A helical surface made largely of alanine, valine, isoleucine and proline, with charged side chains scattered around it, posed the chemical problem here: a binder had to cover the nonpolar groups while accommodating the charges beside them. The surface belonged to a bacterial transcriptional regulator of the PadR family.

Target sequence: MTVAASRRTELLRGVLDLCLLAVISESPAYGYEMTKRLGDRGLVRVGEGSIYPLLGRLERDGLVETYRARSSNGGPPRKYYRPSQAGRVALAIGLPEWRATRDAVDAVLASARIEGAS

Starting minibinder, 91 residues: MESIEELLEKMREIIARKDIGDTKEMQEVLRQLIKKLKDDEEARRVLELFLRILKKADPKDYREVFKVGFKRLIRFFKQKGFIPEDVEEDQ

Predicted structure:
């Protein structure tokens, strides 16, 4: 993959970031809770090892805030994430941007021919 | 009347300031953008949400909200075809 990677590659990275922002906008969460919420909506195979680099980027970009608290189930304090004010802006603008991209991709894929269909 | 690109340059200038004491000037730029783009309901809604967030922002967050909002707004405007693809997204 070149330095001038396709916009599709960059969009795929941005989609997961947007998903994480959306999930924590419902209520603050730590890593395991995020993977569970994503999986409950069909984004299985997105484990904690996959999301922590994304969370690091979101934190460096100022899109999330963190605090430590115990979960309702007890155990050691966990690092909880919630959207920052900037993160709320990113989510608000990112949703229509994603919808337009989704619709364009769907339109292209709708022309696909699948050999062997009856 | 100022063009969309001139209004975006005003946003860039506000973000570049050494100190950002309030959000009033940024709010005014957003209001002018809303007026220019009122016939695009999606753009108007995005800009109104940004404006609402600015009105409630904590002073410690002003610069970050401005920078993130500006960068994301540029991307959105490119996608809508309001501005050329080569407009710089950074502050």
């Amino acid at each position: 993959m070149t330095v001038a990677a396709s916009r599709r590659t960059e969009l795929l990275r941005g989609v997961l970031d947007l998903c994480l922002l959306a999930v924590i906008s419902e209520s603050p969460a730590y890593g395991y809770e995020m993977t569970k919420r994503l999986g409950d909506r069909g984004l299985v195979r997105v484990g904690e090892g996959s999301i922590y680099p994304l969370l690091g980027r979101l934190e460096r970009d100022g899109l999330v805030e963190t605090y430590r608290a115990r979960s309702s189930n007890g155990g050691p304090p966990r690092k909880y994430y919630r959207p920052s004010q900037a993160g709320r802006v990113a989510l608000a603008i990112g949703l229509p941007e994603w919808r337009a991209t989704r619709d364009a991709v769907d339109a292209v894929l709708a022309s696909a021919r699948i050999e062997g269909a009856s | 009347m100022e063009s969309i690109e001139e209004l975006l340059e005003k946003m860039r200038e506000i973000i570049a300031r050494k100190d950002i004491g309030d959000t009033k000037e940024m709010q005014e730029v957003l209001r002018q953008l809303i007026k220019k783009l009122k016939d695009d309901e999606e753009a108007r809604r995005v800009l109104e949400l940004f404006l609402r967030i600015l009105k409630k922002a904590d002073p410690k967050d002003y610069r970050e909200v401005f920078k993130v909002g500006f960068k994301r707004l540029i991307r959105f405007f490119k996608q809508k075809g309001f501005i050329p693809e080569d407009v710089e997204e950074d502050q």

All structures and binding outcomes here came from prediction, and none was measured.

In the starting model, binder helix 3 laid Glu42, Val46, Leu49, Phe50 and Ile53 along the target helix between Arg88 and Pro96. Binder helix 4 ran alongside, from Glu64 and Val65 near target Ala86 to Arg75 and Gln79 near target Glu97. A script chose the mutations, and each mutant was built on the running best and compared with it.

The prediction for Val65 to Met was a neutral change. In binder helix 4, valine had rested against target Gln85 and Ala86, whereas the longer methionine reached target Val89 instead. Binder Lys60 gained a salt bridge to target Glu65, and binder Arg72 lost its contact with target Ala90. The gains and losses may have cancelled, and valine stayed.

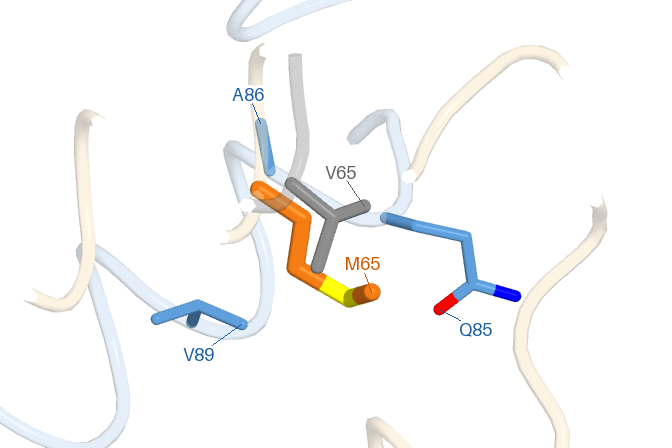
Binder Val65 to Met, with the old side chain in gray, the new one in orange, and target Gln85, Ala86 and Val89 in blue. These views use one predicted model apiece and draw its polar contacts as dashes; a bond that most other predictions lack is treated as absent in the text.

Predicted binding under Arg72 to Gln was severely impaired. This helix 4 arginine had lain against target Ala90 and Ile93, presumably through its hydrocarbon stem, and the mutant could not be placed reliably on the target. One possible reason was that the shorter glutamine brought a polar amide onto that nonpolar patch. The mutation was dropped.

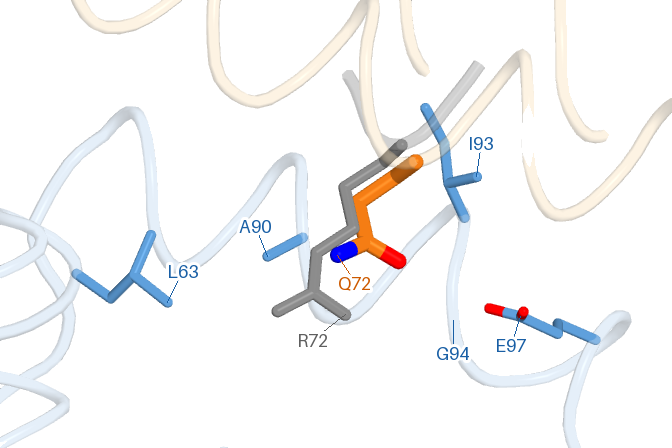
Binder Arg72 to Gln, with target Leu63, Ala90, Ile93, Gly94 and Glu97.

Following Asp58 to Glu, the target was predicted to be bound better than by the running best. Neither acid made a lasting target contact from this binder loop, so the contacts did not explain the benefit of an extra methylene. Glu58 was carried forward.

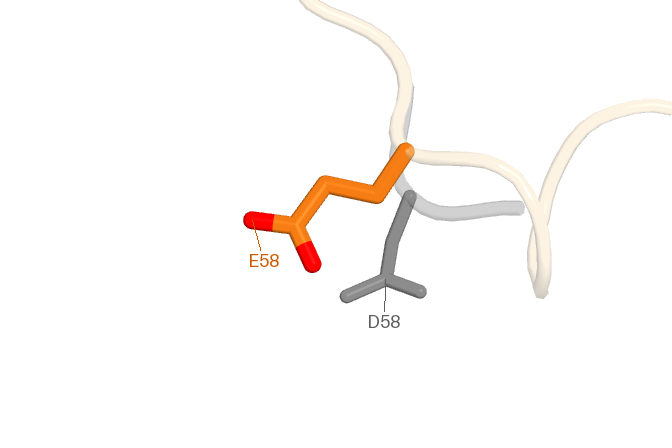
Binder Asp58 to Glu, with no target residue near enough to be drawn.

Val68 to Thr left modelled binding essentially unchanged. From helix 4, both side chains sat against target Leu63, Ala86 and Ala90. Threonine has nearly the shape of valine, which probably let it fill the same space despite its hydroxyl. The running best kept valine.

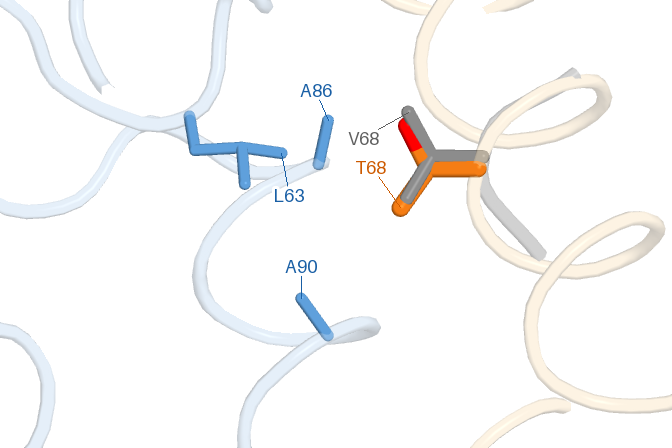
Binder Val68 to Thr, with target Leu63, Ala86 and Ala90.

Introducing Arg72 to Val lowered predicted binding sharply. Where arginine had covered target Ala90 and Ile93, the mutant gave no dependable complex. Valine is nonpolar, so polarity alone could not account for both losses at this position. Its branching next to the backbone may have suited the helix or the local packing poorly. Arginine was retained.

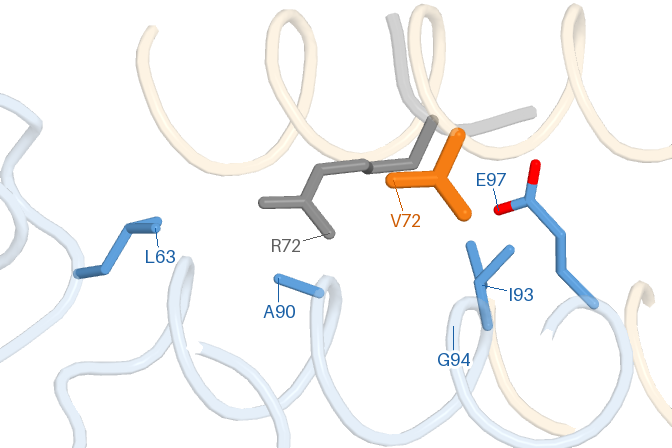
Binder Arg72 to Val, with target Leu63, Ala90, Ile93, Gly94 and Glu97.

Computed binding after Val46 to Ala was better than that of the running best. In helix 3, valine had pressed on target Ile93 and Pro96, while alanine only grazed these and Ala92. Elsewhere, binder Phe50 and Leu73 gained contact with target Ile93, binder Phe76 reached target Glu97, and binder Asp61 no longer lay close to the like charge of target Glu65. The smaller side chain may have let both helices settle more snugly. Ala46 joined Glu58 in the running best.

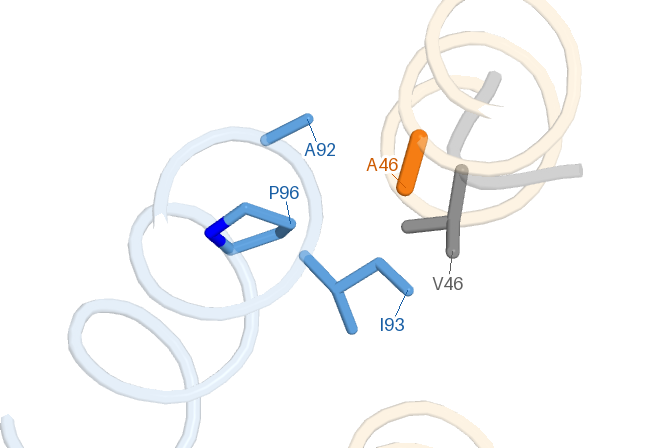
Binder Val46 to Ala, with target Ala92, Ile93 and Pro96.

For Arg72 to Ala, the computed result was a neutral change. Alanine still touched target Ile93 but gave up Ala90, and binder Gln79 lost its hydrogen bond to target Thr101. Arginine's charge therefore seemed dispensable here, and a small, helix-friendly residue may have fitted where glutamine and valine had not. Those two had been tried before Ala46 was present, however, so the background could also have mattered. Arg72 stayed.

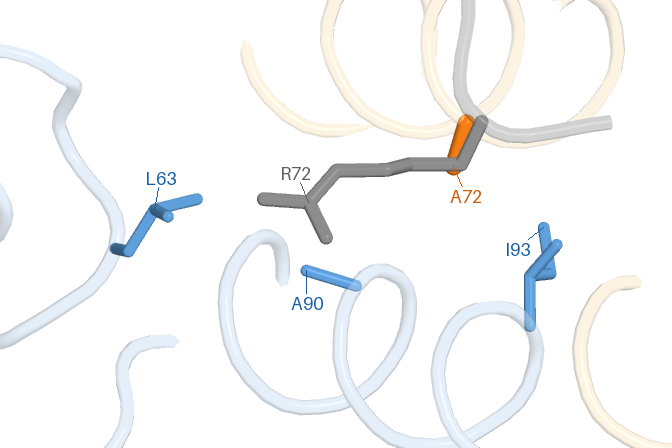
Binder Arg72 to Ala, with target Leu63, Ala90 and Ile93.

Modelled binding under Lys80 to Tyr was impaired. Near the end of helix 4, lysine had only brushed target Ala100. Tyrosine made fuller contact with it, but binder Phe76 came away from target Ile93. The ring may have gained a peripheral contact at the expense of a more central one, and it was not kept.

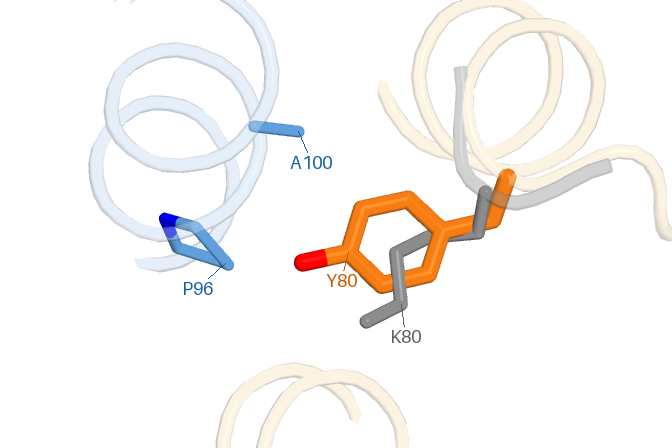
Binder Lys80 to Tyr, with target Pro96 and Ala100.

Following Val68 to Pro, the target was expected to be bound far worse than by the running best. Valine had nestled among target Leu63, Ala86 and Ala90, and no trustworthy arrangement emerged with proline. Lacking a backbone amide hydrogen, proline probably distorted helix 4 where it met the target. The mutant was set aside.

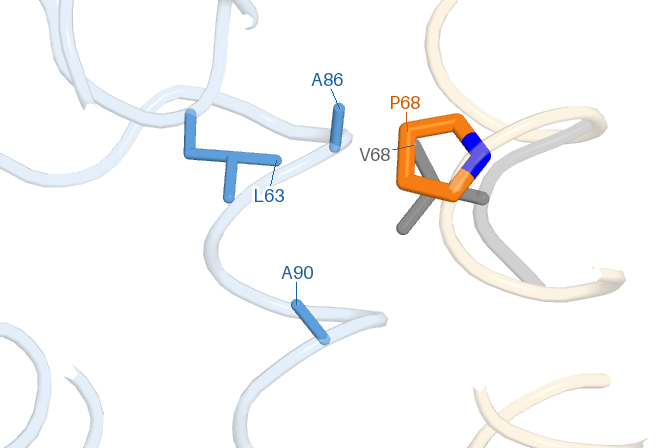
Binder Val68 to Pro, with target Leu63, Ala86 and Ala90.

Val65 to Thr left predicted binding about where it was. Valine's packing against target Gln85 and Ala86 gave way to glancing contact with these and Val89. Binder Phe50 lost target Ile93, and binder Asp61 again approached target Glu65. These changes looked unfavorable but carried no clear cost, which, together with the methionine result, suggested a tolerant position. Valine remained.

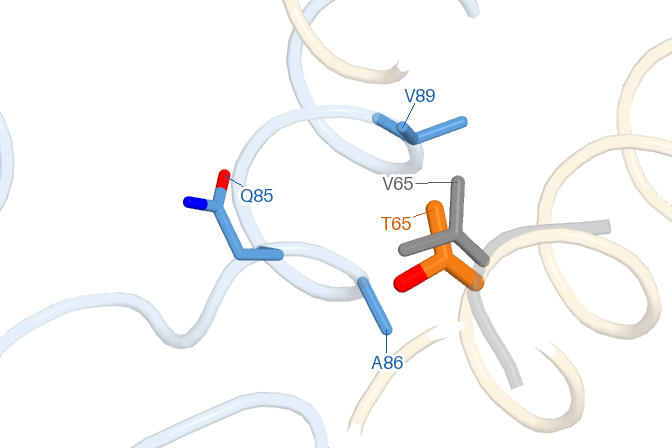
Binder Val65 to Thr, with target Gln85, Ala86 and Val89.

Introducing Ile53 to Trp greatly lowered computed binding. From helix 3, tryptophan met target Arg88 and Val89 as isoleucine had, but binder Glu42 lost target Pro96 and binder Phe76 lost target Ile93. The bulky indole may have acted as a wedge, loosening contacts farther along the interface. Isoleucine was kept.

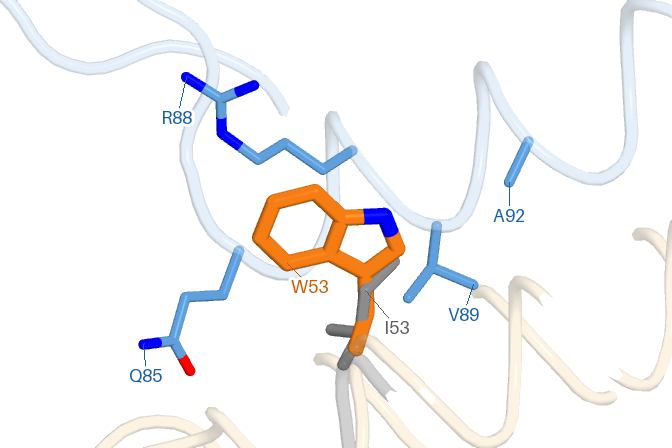
Binder Ile53 to Trp, with target Gln85, Arg88, Val89 and Ala92.

Predicted binding after Phe76 to Tyr was better than that of the running best. Both rings lay against target Ile93, Pro96 and Glu97 from helix 4, so the contacts did not reveal the cause. The hydroxyl might have suited the border between nonpolar and charged surface, although no new hydrogen bond appeared. Tyr76 was carried forward with Ala46 and Glu58.

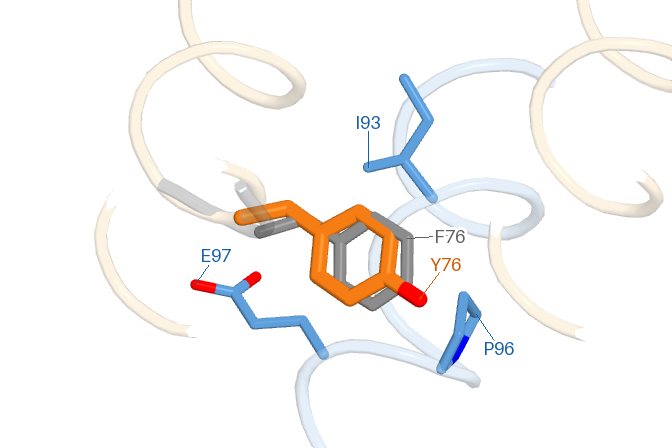
Binder Phe76 to Tyr, with target Ile93, Pro96 and Glu97.

Asp19 to Thr amounted to a neutral change in the prediction. This binder loop position had no persistent target contact with either residue, which was consistent with its charge mattering little. The mutation was not adopted.

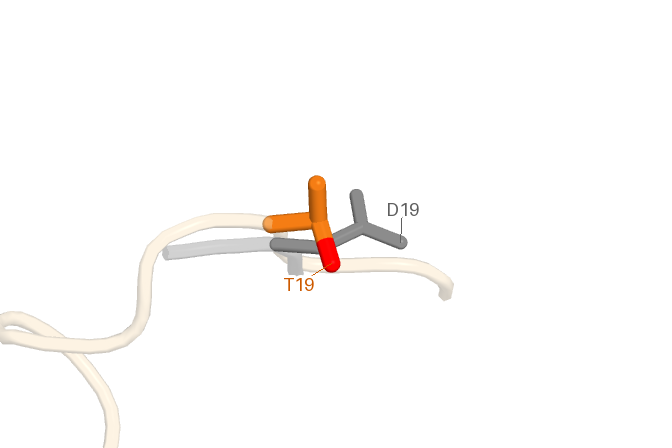
Binder Asp19 to Thr, with no target residue close enough to appear.

Computed binding under Phe82 to Trp was preserved. Neither ring engaged the target steadily from the loop after helix 4. Nearby, binder Gln79 lost its packing on target Glu97 and its hydrogen bonds to the Glu97 backbone and to target Thr101, and simply leaned on Thr101 instead. Those hydrogen bonds therefore seemed not to be essential. Phe82 stayed.

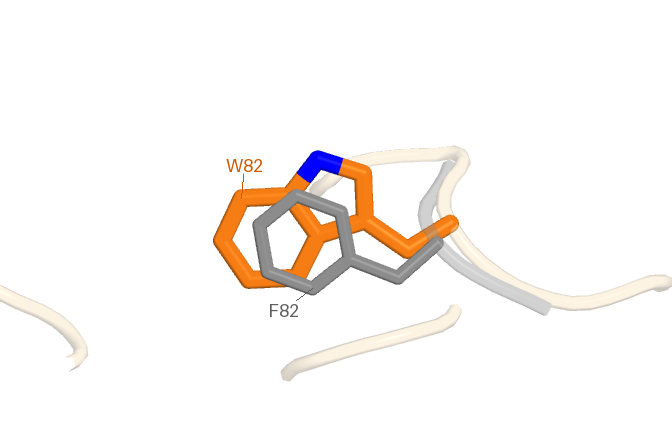
Binder Phe82 to Trp, with no target residue within drawing distance.

Following Val68 to Thr, now in the presence of Ala46 and Tyr76, the target was predicted to be bound about as well as by the running best. Threonine held target Ala86 and Ala90 but lost Leu63, and binder Gln79 stopped packing against target Glu97. A valine-like shape again appeared sufficient without offering an advantage, so valine remained.

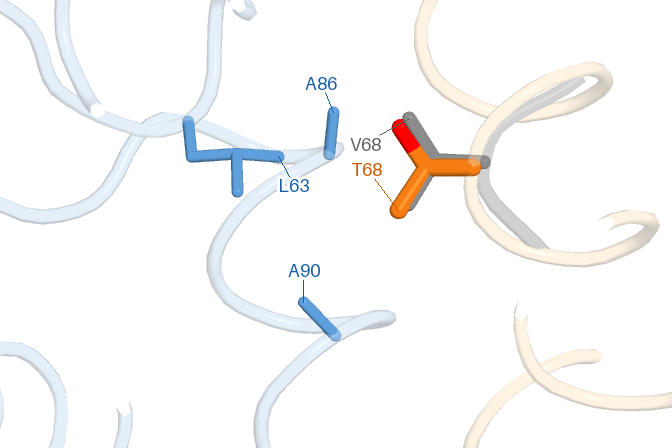
Binder Val68 to Thr, beside target Leu63, Ala86 and Ala90.

Glu64 to Asp left expected binding roughly unchanged. Early in helix 4, glutamate had rested on target Ala86, which the shorter aspartate scarcely reached. With the charge conserved, that contact apparently counted for little. Glu64 was retained.

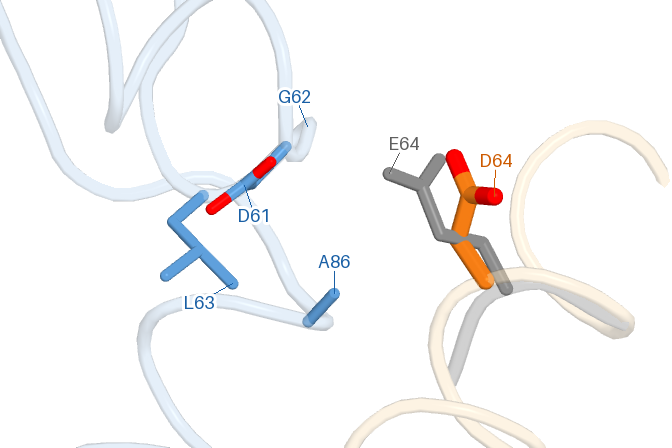
Binder Glu64 to Asp, with target Asp61, Gly62, Leu63 and Ala86.

Introducing Asp61 to Leu in the binder lowered predicted binding steeply. Aspartate had only skimmed target Gln85, yet the mutant could not be positioned with any certainty. So faint a contact did not explain the loss. Aspartate often stabilizes the first turn of a helix, and it may have done so for helix 4 in a way leucine could not. The mutation was dropped.

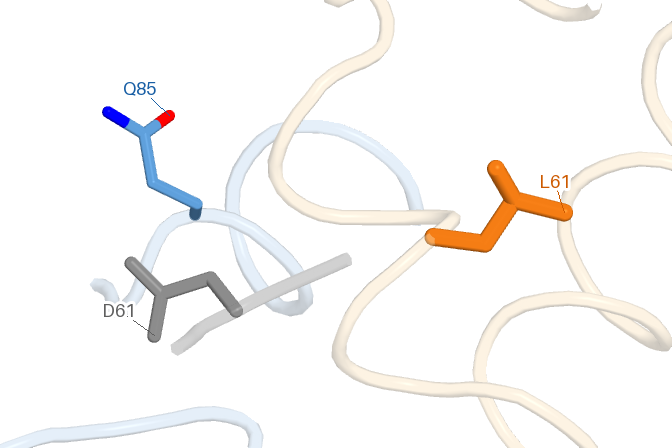
Binder Asp61 to Leu, laid onto the earlier design's pose, with target Gln85.

Modelled binding after Val68 to Asp was far worse than that of the running best. Valine had been seated against target Leu63, Ala86 and Ala90, and aspartate yielded no reliable bound structure. Since threonine had been tolerated, the likely problem was the cost of burying a full charge among nonpolar side chains. Valine stayed.

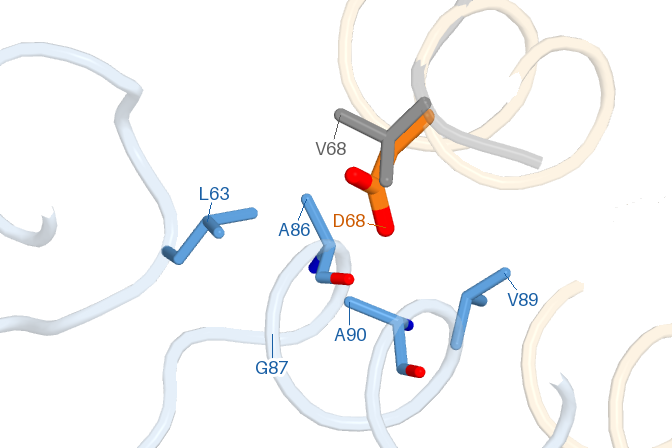
Binder Val68 to Asp, laid onto the earlier design's pose, with target Leu63, Ala86, Gly87, Val89 and Ala90.

The best design overall combined Val46 to Ala, Asp58 to Glu and Phe76 to Tyr. It was predicted to bind far better than the starting design, and its interface was modelled with confidence.

Final sequence: MESIEELLEKMREIIARKDIGDTKEMQEVLRQLIKKLKDDEEARRALELFLRILKKAEPKDYREVFKVGFKRLIRYFKQKGFIPEDVEEDQ

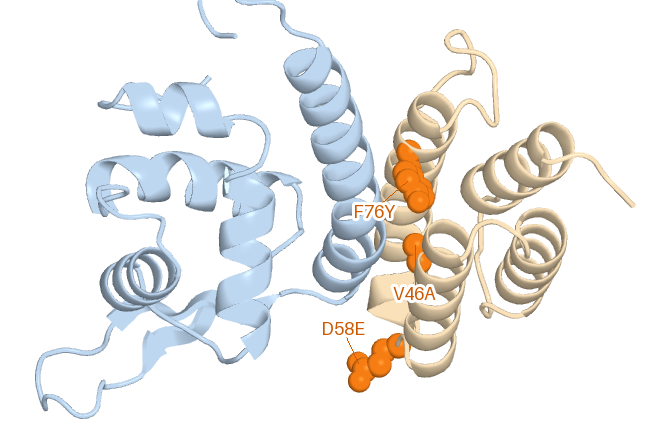
The whole final complex, with the target in pale blue, the binder in pale orange, and the side chains that differ from the start as orange spheres.

The predictions favored a binder that fitted closely over the target's nonpolar stripe from Ala86 to Pro96. On binder helix 3, this meant hydrophobic side chains, with Leu49 on target Ala92, Phe50 on target Val89 and Ile93, and a medium-sized Ile53 on target Gln85, Arg88 and Val89, while position 46 did better as a small alanine. On helix 4, it meant a compact, uncharged residue at 68 against target Leu63, Ala86 and Ala90, and cover for target Ile93 from Leu73, arginine or alanine at 72, and an aromatic ring at 76, preferably tyrosine.

Polar contacts bordered this core in the final model. Binder Glu42 and Arg75 formed salt bridges with target Arg99 and Glu97, respectively, though neither was tested by mutation, and binder Gln79 supplied hydrogen bonds that appeared expendable. The predictions also favored glutamate at binder position 58 and aspartate at 61, despite little or no target contact, and tolerated the mutations tried at 64 and 65. They disfavored tryptophan at 53, leucine at 61, proline or aspartate at 68, glutamine or valine at 72, and tyrosine at 80.